# Variants of a minibinder against the Hca operon transcriptional activator

The starting design is an 85-residue minibinder that sets a helix and a strand against the Hca operon transcriptional activator from Rhodobacterales. All structures and effects come from comparing computed models of the interface, not from measurement.

Target sequence, possibly one domain of the protein: MDVRFVRTLLAAIDGGSLAAAARGQAITPAAAAQRVGALEAQLRVPLLVRDGRRMAPTPECEVLLADLRQMVALEGGLSGRLAQDRLSGTLRLGAISTALGDYGAKLVQHLGAEAPDVALSLMPGSSAQLYEQFEAGHLDAALLVEPPFPLPKTMQFDLLEQQAIGWVRQPAAAADLPLLLYSRTAWGGVTCWEALAAHVGRAQVLCEMDAVEILAQMVADGLGQAVLPRWGGLRRHHPMLTFSPISGAVRQVGVLTWRRAHSSPLMQLLFAALTRGRGAYSISGLT

Starting binder sequence: MKTYEYIIDGKKFTVELDKNKLKIIGDKSVFNKEAYEKILEVLKKEGLKGHLYEFLARFIKSIFLGKRNATISVDEKGNLNIKFS

Structure prediction before any mutation:
């Protein structure tokens, strides 16, 4: 498998077209298409599909996406490991609370092992607040819900995962329990509300907040039922709660970066840390 | 500032705690389960509980798996800062 071709594939996904990938890599659109075609032939699956006016990853490609990004990150770091200069400075990372819970430990472990001269600054916040902080230049990257608007061409969003959205309930919960609402002003909360609204009859809303973890705990305490994304912490902290997916409803979580810095050693370090899920420790796995 | 010193497997490791800073110092060989549990005891003794305690414990666990001296602090904006040494 040629890593240059994997870079072309990822660039096409990130830029939404083979033409964008070709421009970014100083190759022709025909050459970019040939590179992606070679990967598809080698893997015997389609990797790109047209979704309206954009190129998007196929379901098969989504399964591989984290590994492909890590492959590129590992290859990009090889000459740096031979150099005597170690990566240093501060990685300023914003993250929504569910992403801090799912990825924060992996990042700290990765930095401690691979780049101990890099300090980590973590800013918690909502996706909207983190986008504002990123746009203002206070962050190098942000882990957030996919922005619900077209990004400026200077910015890039790289998908980490799609989280199914569904009903979260106690086992055998009464059907008439109050609704605990993920805030409709939150980027992920709008999606949950849209899925919920098709099924809402006469249920009473008890509260509304931008705090997915707190809402899940309130469901666990028997205070109500909620439509929430299935982030890693749901199963980890609430294994007894049931999750019933709502067809077609997903929350997309990924990394917002500056396009000009996307290939930098610091951003490649971040992507490697976030995608080591196949070899990463779980929170319960200290031995 | 408070300092807690422990002997783990014949080697010293040290936890320094200030109101907004936790510093973990030791030889690479003492970053093990026993030392990790000692730090968790310090956090409980100093009043950390609930979600904040569980969240911070995960970051400390990751530092121990990397076997590095580290400083964990919270700045005036509420950002969590981690620096290895």
């Amino acid at each position: 498998m040629d890593v240059r071709f994997v870079r072309t594939l990822l660039a096409a996904i990130d830029g939404g077209s083979l033409a964008a990938a070709a421009r970014g890599q100083a190759i022709t659109p025909a050459a970019a298409a040939q590179r992606v075609g070679a990967l598809e032939a080698q893997l015997r699956v389609p990797l790109l599909v047209r979704d309206g006016r954009r190129m998007a990853p196929t379901p098969e490609c989504e399964v591989l996406l984290a590994d492909l990004r890590q492959m590129v990150a590992l290859e990009g770091g090889l000459s740096g490991r031979l150099a005597q200069d170690r990566l240093s400075g501060t990685l300023r990372l914003g993250a929504i609370s569910t992403a801090l819970g799912d990825y924060g430990a992996k990042l700290v472990q990765h930095l401690g092992a691979e780049a101990p001269d890099v300090a980590l600054s973590l800013m918690p916040g909502s996706s909207a607040q983190l986008y504002e902080q990123f746009e203002a230049g206070h962050l190098d990257a942000a882990l957030l819900v996919e922005p619900p608007f077209p990004l400026p061409k200077t910015m890039q969003f790289d998908l980490l995962e799609q989280q199914a959205i569904g009903w979260v309930r106690q086992p055998a919960a009464a059907a008439d329990l109050p609704l605990l609402l993920y805030s409709r002003t939150a980027w992920g909360g709008v999606t949950c509300w849209e899925a919920l609204a098709a099924h809402v009859g006469r249920a009473q809303v008890l509260c509304e907040m931008d705090a997915v973890e707190i809402l899940a705990q309130m469901v666990a305490d028997g205070l109500g039922q909620a439509v929430l994304p299935r982030w890693g912490g749901l199963r980890r902290h609430h294994p007894m709660l049931t999750f019933s997916p709502i067809s077609g409803a997903v929350r997309q979580v990924g990394v917002l970066t500056w396009r000009r810095a996307h290939s930098s050693p610091l951003m490649q370090l971040l992507f490697a840390a976030l995608t080591r899920g196949r070899g990463a420790y779980s929170i319960s796995g200290l031995t | 500032m408070k300092t807690y010193e422990y002997i783990i497997d014949g080697k010293k490791f040290t936890v320094e705690l200030d109101k907004n800073k936790l510093k973990i110092i030791g030889d690479k060989s003492v970053f093990n389960k026993e030392a990790y549990e000692k730090i968790l005891e310090v956090l409980k003794k100093e009043g950390l509980k609930g979600h904040l305690y569980e969240f911070l414990a995960r970051f400390i666990k990751s530092i121990f798996l990397g076997k590095r001296n580290a400083t964990i602090s919270v700045d005036e904006k509420g950002n969590l800062n981690i620096k290895f040494s």

The binder's second helix lays Phe55, Phe59, Ser62 and Leu65 along a helical stretch of the target, from Leu100 to Gln109. Its last strand pairs with a target strand, binder Leu80 and Ile82 forming backbone hydrogen bonds with target Leu122 and Leu120. Binder Arg68 and Phe84 meet around target Gly112 and Pro116.

Each trial modifies the parent, the best design so far. Residues below belong to the binder unless identified as the target's.

## 1. Asn79→Tyr + Phe84→Leu

Asn79→Tyr + Phe84→Leu is predicted to weaken binding greatly. In the parent, Asn79 rests on target Met123, and Phe84 sits among target Val108, Leu111, Gly112 and Pro116. The variant cannot be placed reliably on the target. Leucine may underfill the ring's hydrophobic site, but the bulky tyrosine could also be responsible.

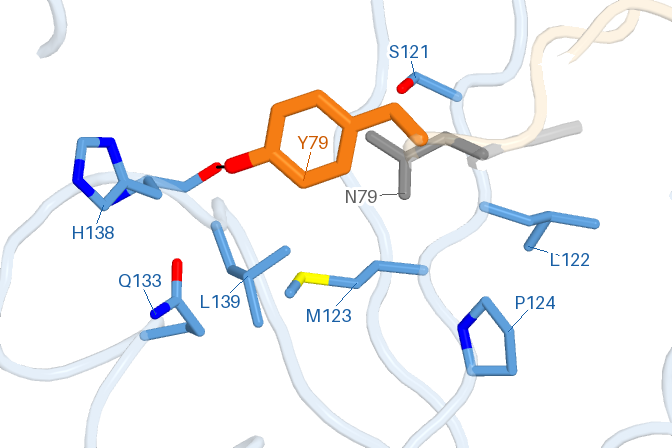
Asn79→Tyr near target Ser121, Met123 and Pro124, with the old side chain gray, the new one orange and target residues blue. Dashes in these pictures mark polar contacts in a single prediction; a bond that most other predictions lack is treated as absent in the text.

## 2. Phe59→Asn + Phe84→Leu

With Phe59→Asn + Phe84→Leu, predicted binding is much weaker. Phe59 normally covers target Gly104, Val108 and Leu122, a nonpolar patch that offers an amide little compensation for losing water. No dependable binding mode remains, though the swaps' separate effects are unknown.

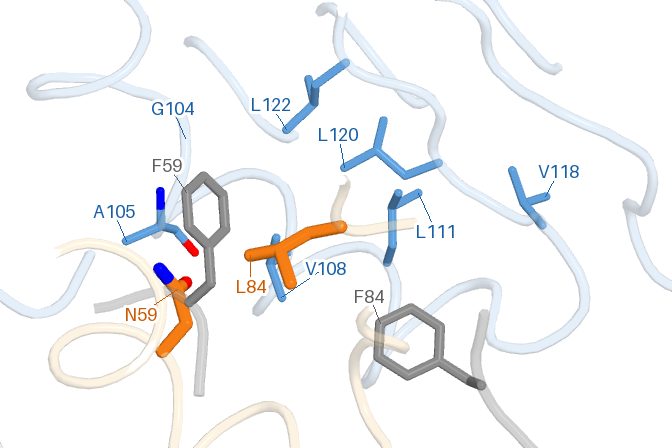
Phe59→Asn + Phe84→Leu, overlaid on the parent's pose, with target Gly104, Val108, Leu111 and Leu122.

## 3. Ile82→Val

Ile82→Val is predicted to weaken binding sharply. Ile82 both hydrogen-bonds to target Leu120 through its backbone and lies against it, whereas the variant's placement is uncertain. Valine offers the same backbone groups and suits strands well, so the loss probably reflects its shorter reach in hydrophobic packing.

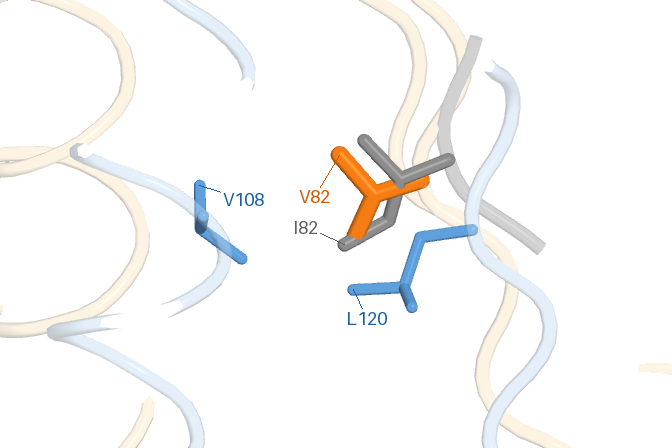
Ile82→Val beside target Val108 and Leu120.

## 4. Arg68→Thr

A large loss of predicted binding follows Arg68→Thr. From its loop, arginine donates a hydrogen bond to the backbone of target Gly112 and leans on target Pro116. Threonine is probably too short to do the same, and the model finds no convincing arrangement for the complex.

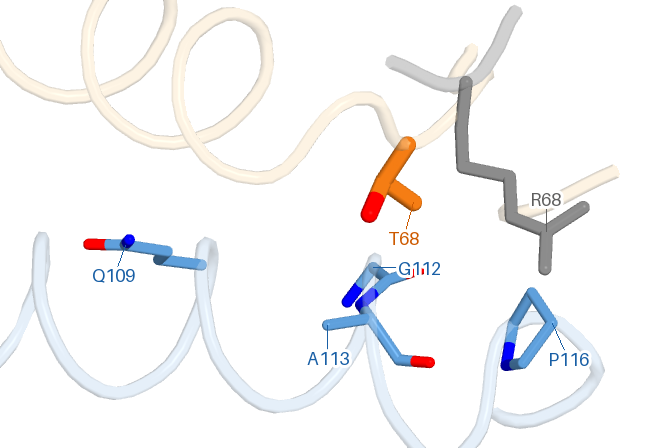
Arg68→Thr, superimposed on the parent's pose, near target Gly112, Ala113 and Pro116.

## 5. Ser62→Ala

Ser62→Ala is predicted to strengthen binding greatly. Serine's hydrogen bond to the backbone of target Ala105 disappears, but alanine keeps the contacts with target Ala105, Val108 and Gln109. In addition, Lys61 now meets target Ile283, and Phe64 meets target Leu286.

Alanine favors helices and has no hydroxyl to bury, which may let the helices settle together more closely. A hydrogen bond need not repay the cost of putting a polar group in a largely nonpolar site. This variant becomes the parent.

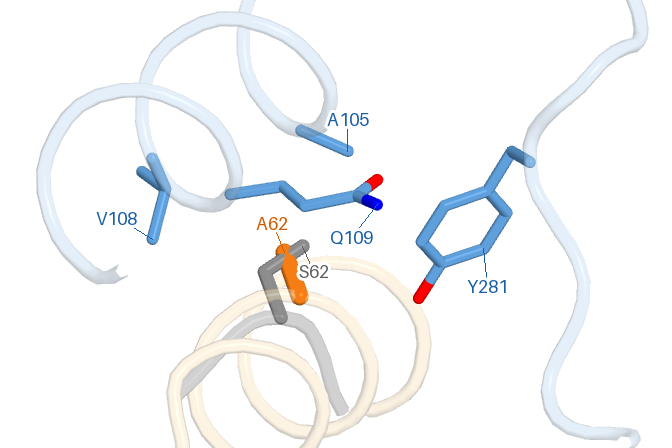
Ser62→Ala with target Ala105, Val108, Gln109 and Tyr281.

## 6. Phe59→Tyr + Lys61→Trp

Together, Phe59→Tyr + Lys61→Trp weaken predicted binding severely. The parent's contacts, Phe59 on the nonpolar patch and Lys61 on target Ile283, give way to a poorly defined complex. A buried tyrosine hydroxyl or crowding by tryptophan could each account for this.

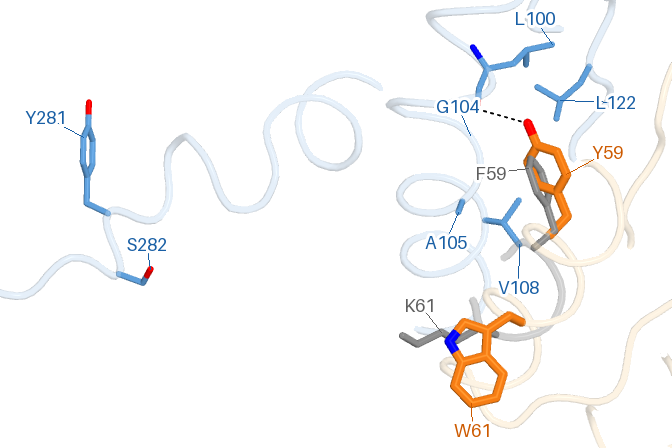
Phe59→Tyr + Lys61→Trp near target Gly104, Val108, Leu122 and Tyr281.

## 7. Asn81→Ser

Modelled binding is far weaker with Asn81→Ser. Asparagine hydrogen-bonds to target Ser121, while serine only grazes target Leu120 and Ser121. Phe64 also loses target Leu286. Although serine is polar too, it seems too short to bridge the paired strands.

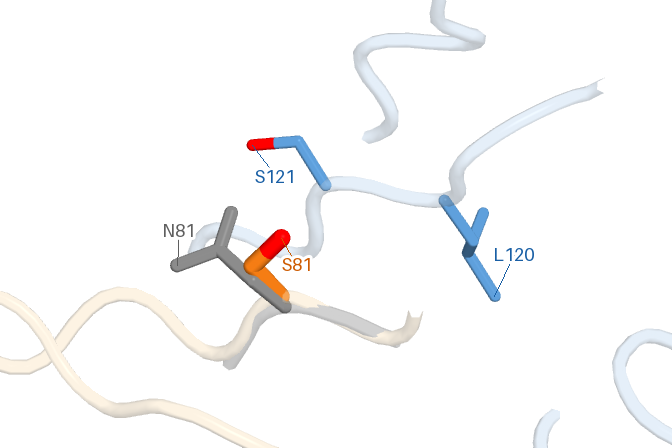
Asn81→Ser opposite target Leu120 and Ser121.

## 8. Phe55→Tyr

Phe55→Tyr leaves predicted binding essentially unchanged. Phenylalanine rests against target Leu100, and tyrosine makes only light contact with target Leu100 and Pro124. The site appears to tolerate either ring, perhaps because the hydroxyl can reach water. The parent keeps Phe55.

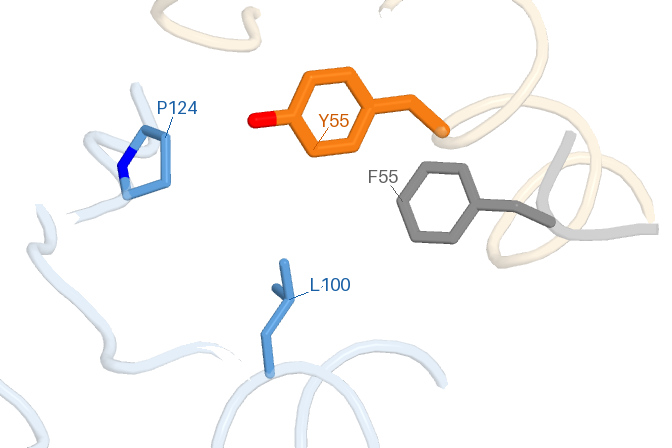
Phe55→Tyr by target Leu100 and Pro124, with the parent overlaid on the variant's pose.

## 9. Lys67→Asn

Lys67→Asn is predicted to weaken binding. Neither residue touches the target consistently, so direct contacts do not explain the result. Nearby Phe64 loses target Leu286, which may reflect a change in how the loop holds the end of the helix.

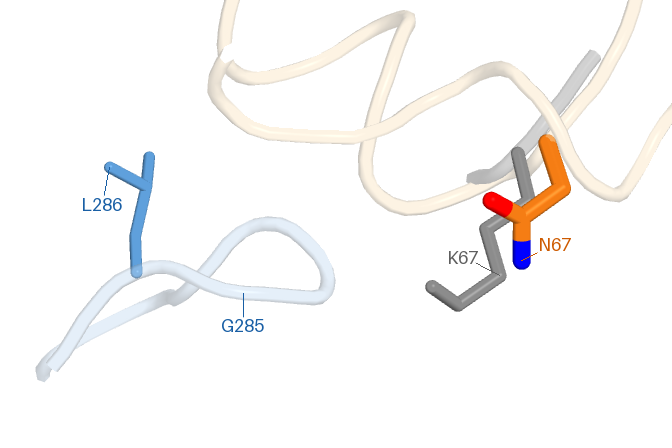
Lys67→Asn with target Gly285 and Leu286.

## 10. Ala62→Lys + Phe64→Pro

Predicted binding weakens drastically with Ala62→Lys + Phe64→Pro. In the parent, Ala62 fits against the target helix and Phe64 touches target Leu286, but the variant has no trustworthy docked position. Lysine is probably too large for alanine's space, and proline, lacking a backbone amide hydrogen, may distort the binder's helix.

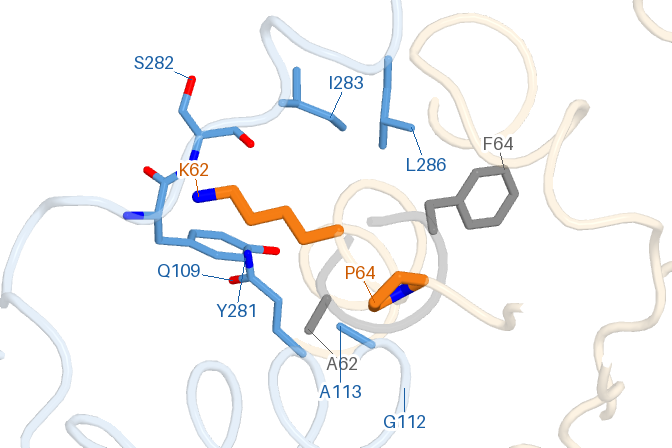
Ala62→Lys + Phe64→Pro, placed on the parent's pose, near target Gln109, Tyr281 and Leu286.

## 11. Tyr36→Lys

Tyr36→Lys is expected to weaken binding substantially. Tyr36, in the first helix, touches target Leu286 in the starting design but has no stable target contact in this parent, and neither does lysine. Yet Lys61 and Phe64 lose target Ile283 and Leu286, suggesting that the ring supports this edge of the interface indirectly.

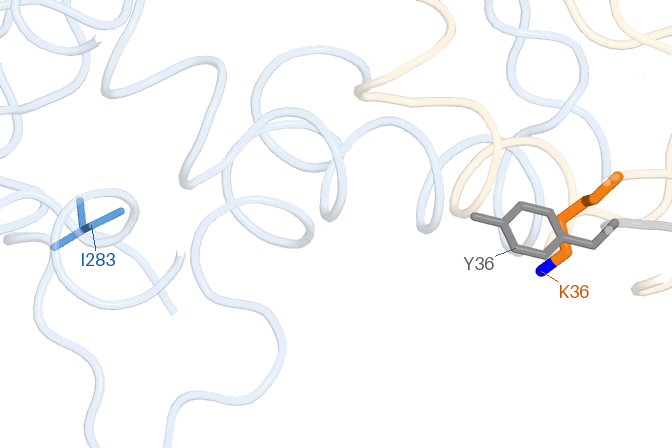
Tyr36→Lys with target Ile283.

## 12. Phe59→Asn + Lys61→Ser

Phe59→Asn + Lys61→Ser gives much weaker predicted binding. The swaps remove the ring covering target Val108 and Leu122 and the long chain reaching target Ile283, leaving the binder's position unresolved. Every variant replacing Phe59 fares badly, which suggests that the ring matters, although each carries a second swap.

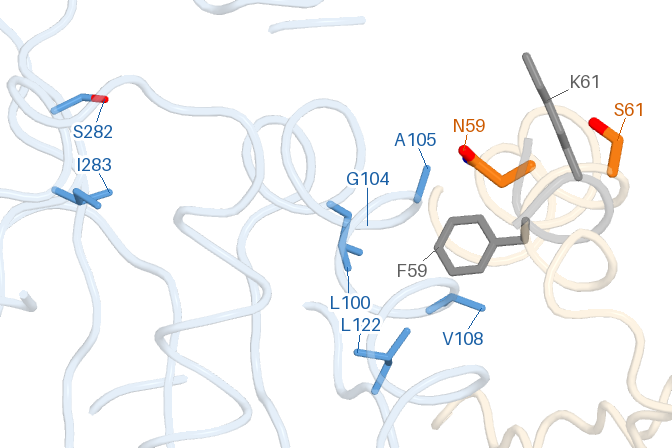
Phe59→Asn + Lys61→Ser near target Gly104, Val108, Leu122 and Ile283.

## 13. Gly78→Tyr

In the model, Gly78→Tyr weakens binding. Both residues merely brush target Pro124, so the contacts offer no explanation. Glycine may allow a backbone shape at the start of the strand that tyrosine adopts less easily.

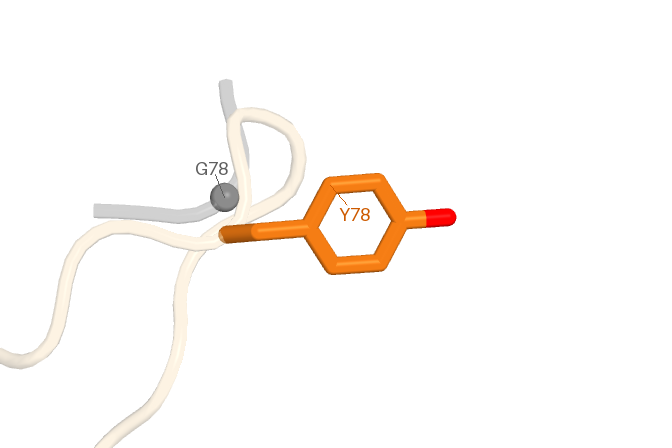
Gly78→Tyr, with no target residue near enough to show.

## 14. Gly66→Val + Leu80→Ile

Gly66→Val + Leu80→Ile is predicted to strengthen binding by a wide margin. Where glycine has no lasting contact, valine reaches target Gln109, Gly112 and Ala113. Lys61 also gains target Leu286. Ile80 keeps the backbone hydrogen bond with target Leu122 but loses leucine's packing against it.

Valine's added coverage of the target helix is a plausible cause, although isoleucine's preference for strands may also help. Both swaps pass into the new parent.

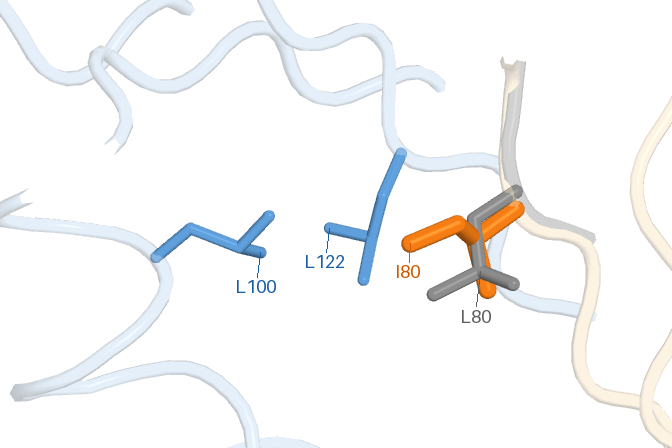
Leu80→Ile beside target Leu100 and Leu122.

## 15. Tyr36→Trp + Asn79→Ile

Binding is predicted to weaken with Tyr36→Trp + Asn79→Ile. Tyr36 touches target Leu286 in the current parent, and tryptophan does not. Lys61 also loses target Ile283 and Leu286, and Leu65 loses target Gln109.

Ile79 keeps target Met123 and adds target Ser121, while Phe59 and Ile63 gain target Leu100 and Val108, respectively, but these gains apparently fall short. The losses resemble those with Lys36 and tentatively implicate the removal of tyrosine.

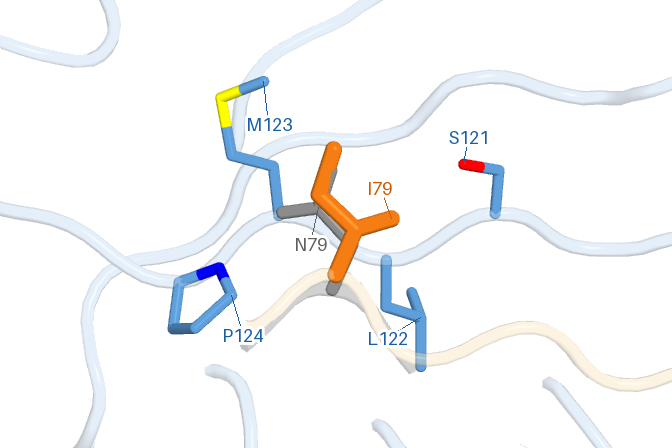
Asn79→Ile alongside target Ser121, Leu122, Met123 and Pro124.

## 16. Glu46→Met + Arg58→Asp

Glu46→Met + Arg58→Asp strengthens predicted binding. Arg58 lies against target Arg236, bringing positive charges together, whereas Asp58 only skims target Ala105. Phe59 gains target Leu100. No salt bridge appears, so relief of repulsion is the likelier explanation. Position 46 makes no persistent target contact in either form, but an indirect contribution remains possible. Both swaps are kept.

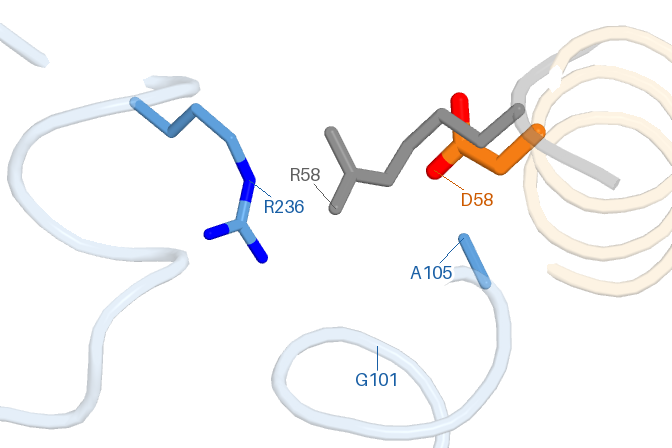
Arg58→Asp with target Gly101, Ala105 and Arg236.

## Best design and target preferences

The best design carries Glu46→Met + Arg58→Asp + Ser62→Ala + Gly66→Val + Leu80→Ile. Its interface is confidently modelled, and its predicted binding is far stronger than the starting design's.

Final binder sequence: MKTYEYIIDGKKFTVELDKNKLKIIGDKSVFNKEAYEKILEVLKKMGLKGHLYEFLADFIKAIFLVKRNATISVDEKGNINIKFS

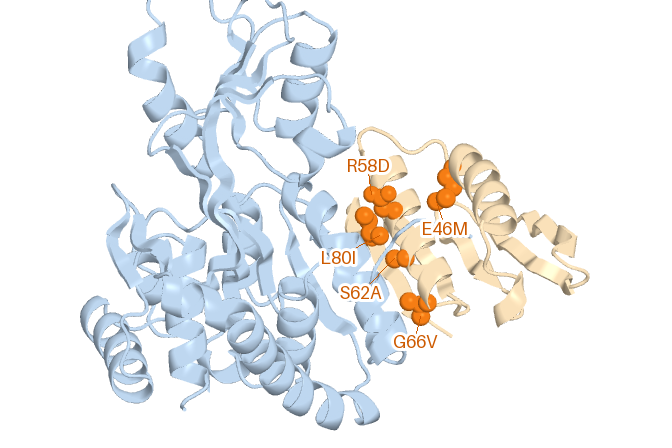
The whole final complex, with the target pale blue, the binder pale orange and side chains that differ from the start as orange spheres.

The predictions favor a closely fitted, nonpolar face on the binder's helix. This means an aromatic ring at 55 by target Leu100, phenylalanine at 59 over target Val108 and Leu122, and a small alanine at 62. Valine at 66, near target Gly112, is favored in combination with Ile80.

On the strand, they favor backbone pairing through positions 80 and 82, Asn81 bonding to target Ser121, the full length of Ile82, and probably the ring of Phe84. At the edges, they favor Arg68 reaching the backbone of target Gly112, and Tyr36, Lys61 and Phe64 gathered around target Ile283 and Leu286.

The models disfavor shortening residues 68, 81 or 82 and placing serine at 62. Less certainly, they disfavor polar groups at 59, proline within the helix and positive charge near target Arg236. They also favor retaining Lys67 and Gly78, even though these residues have little contact with the target.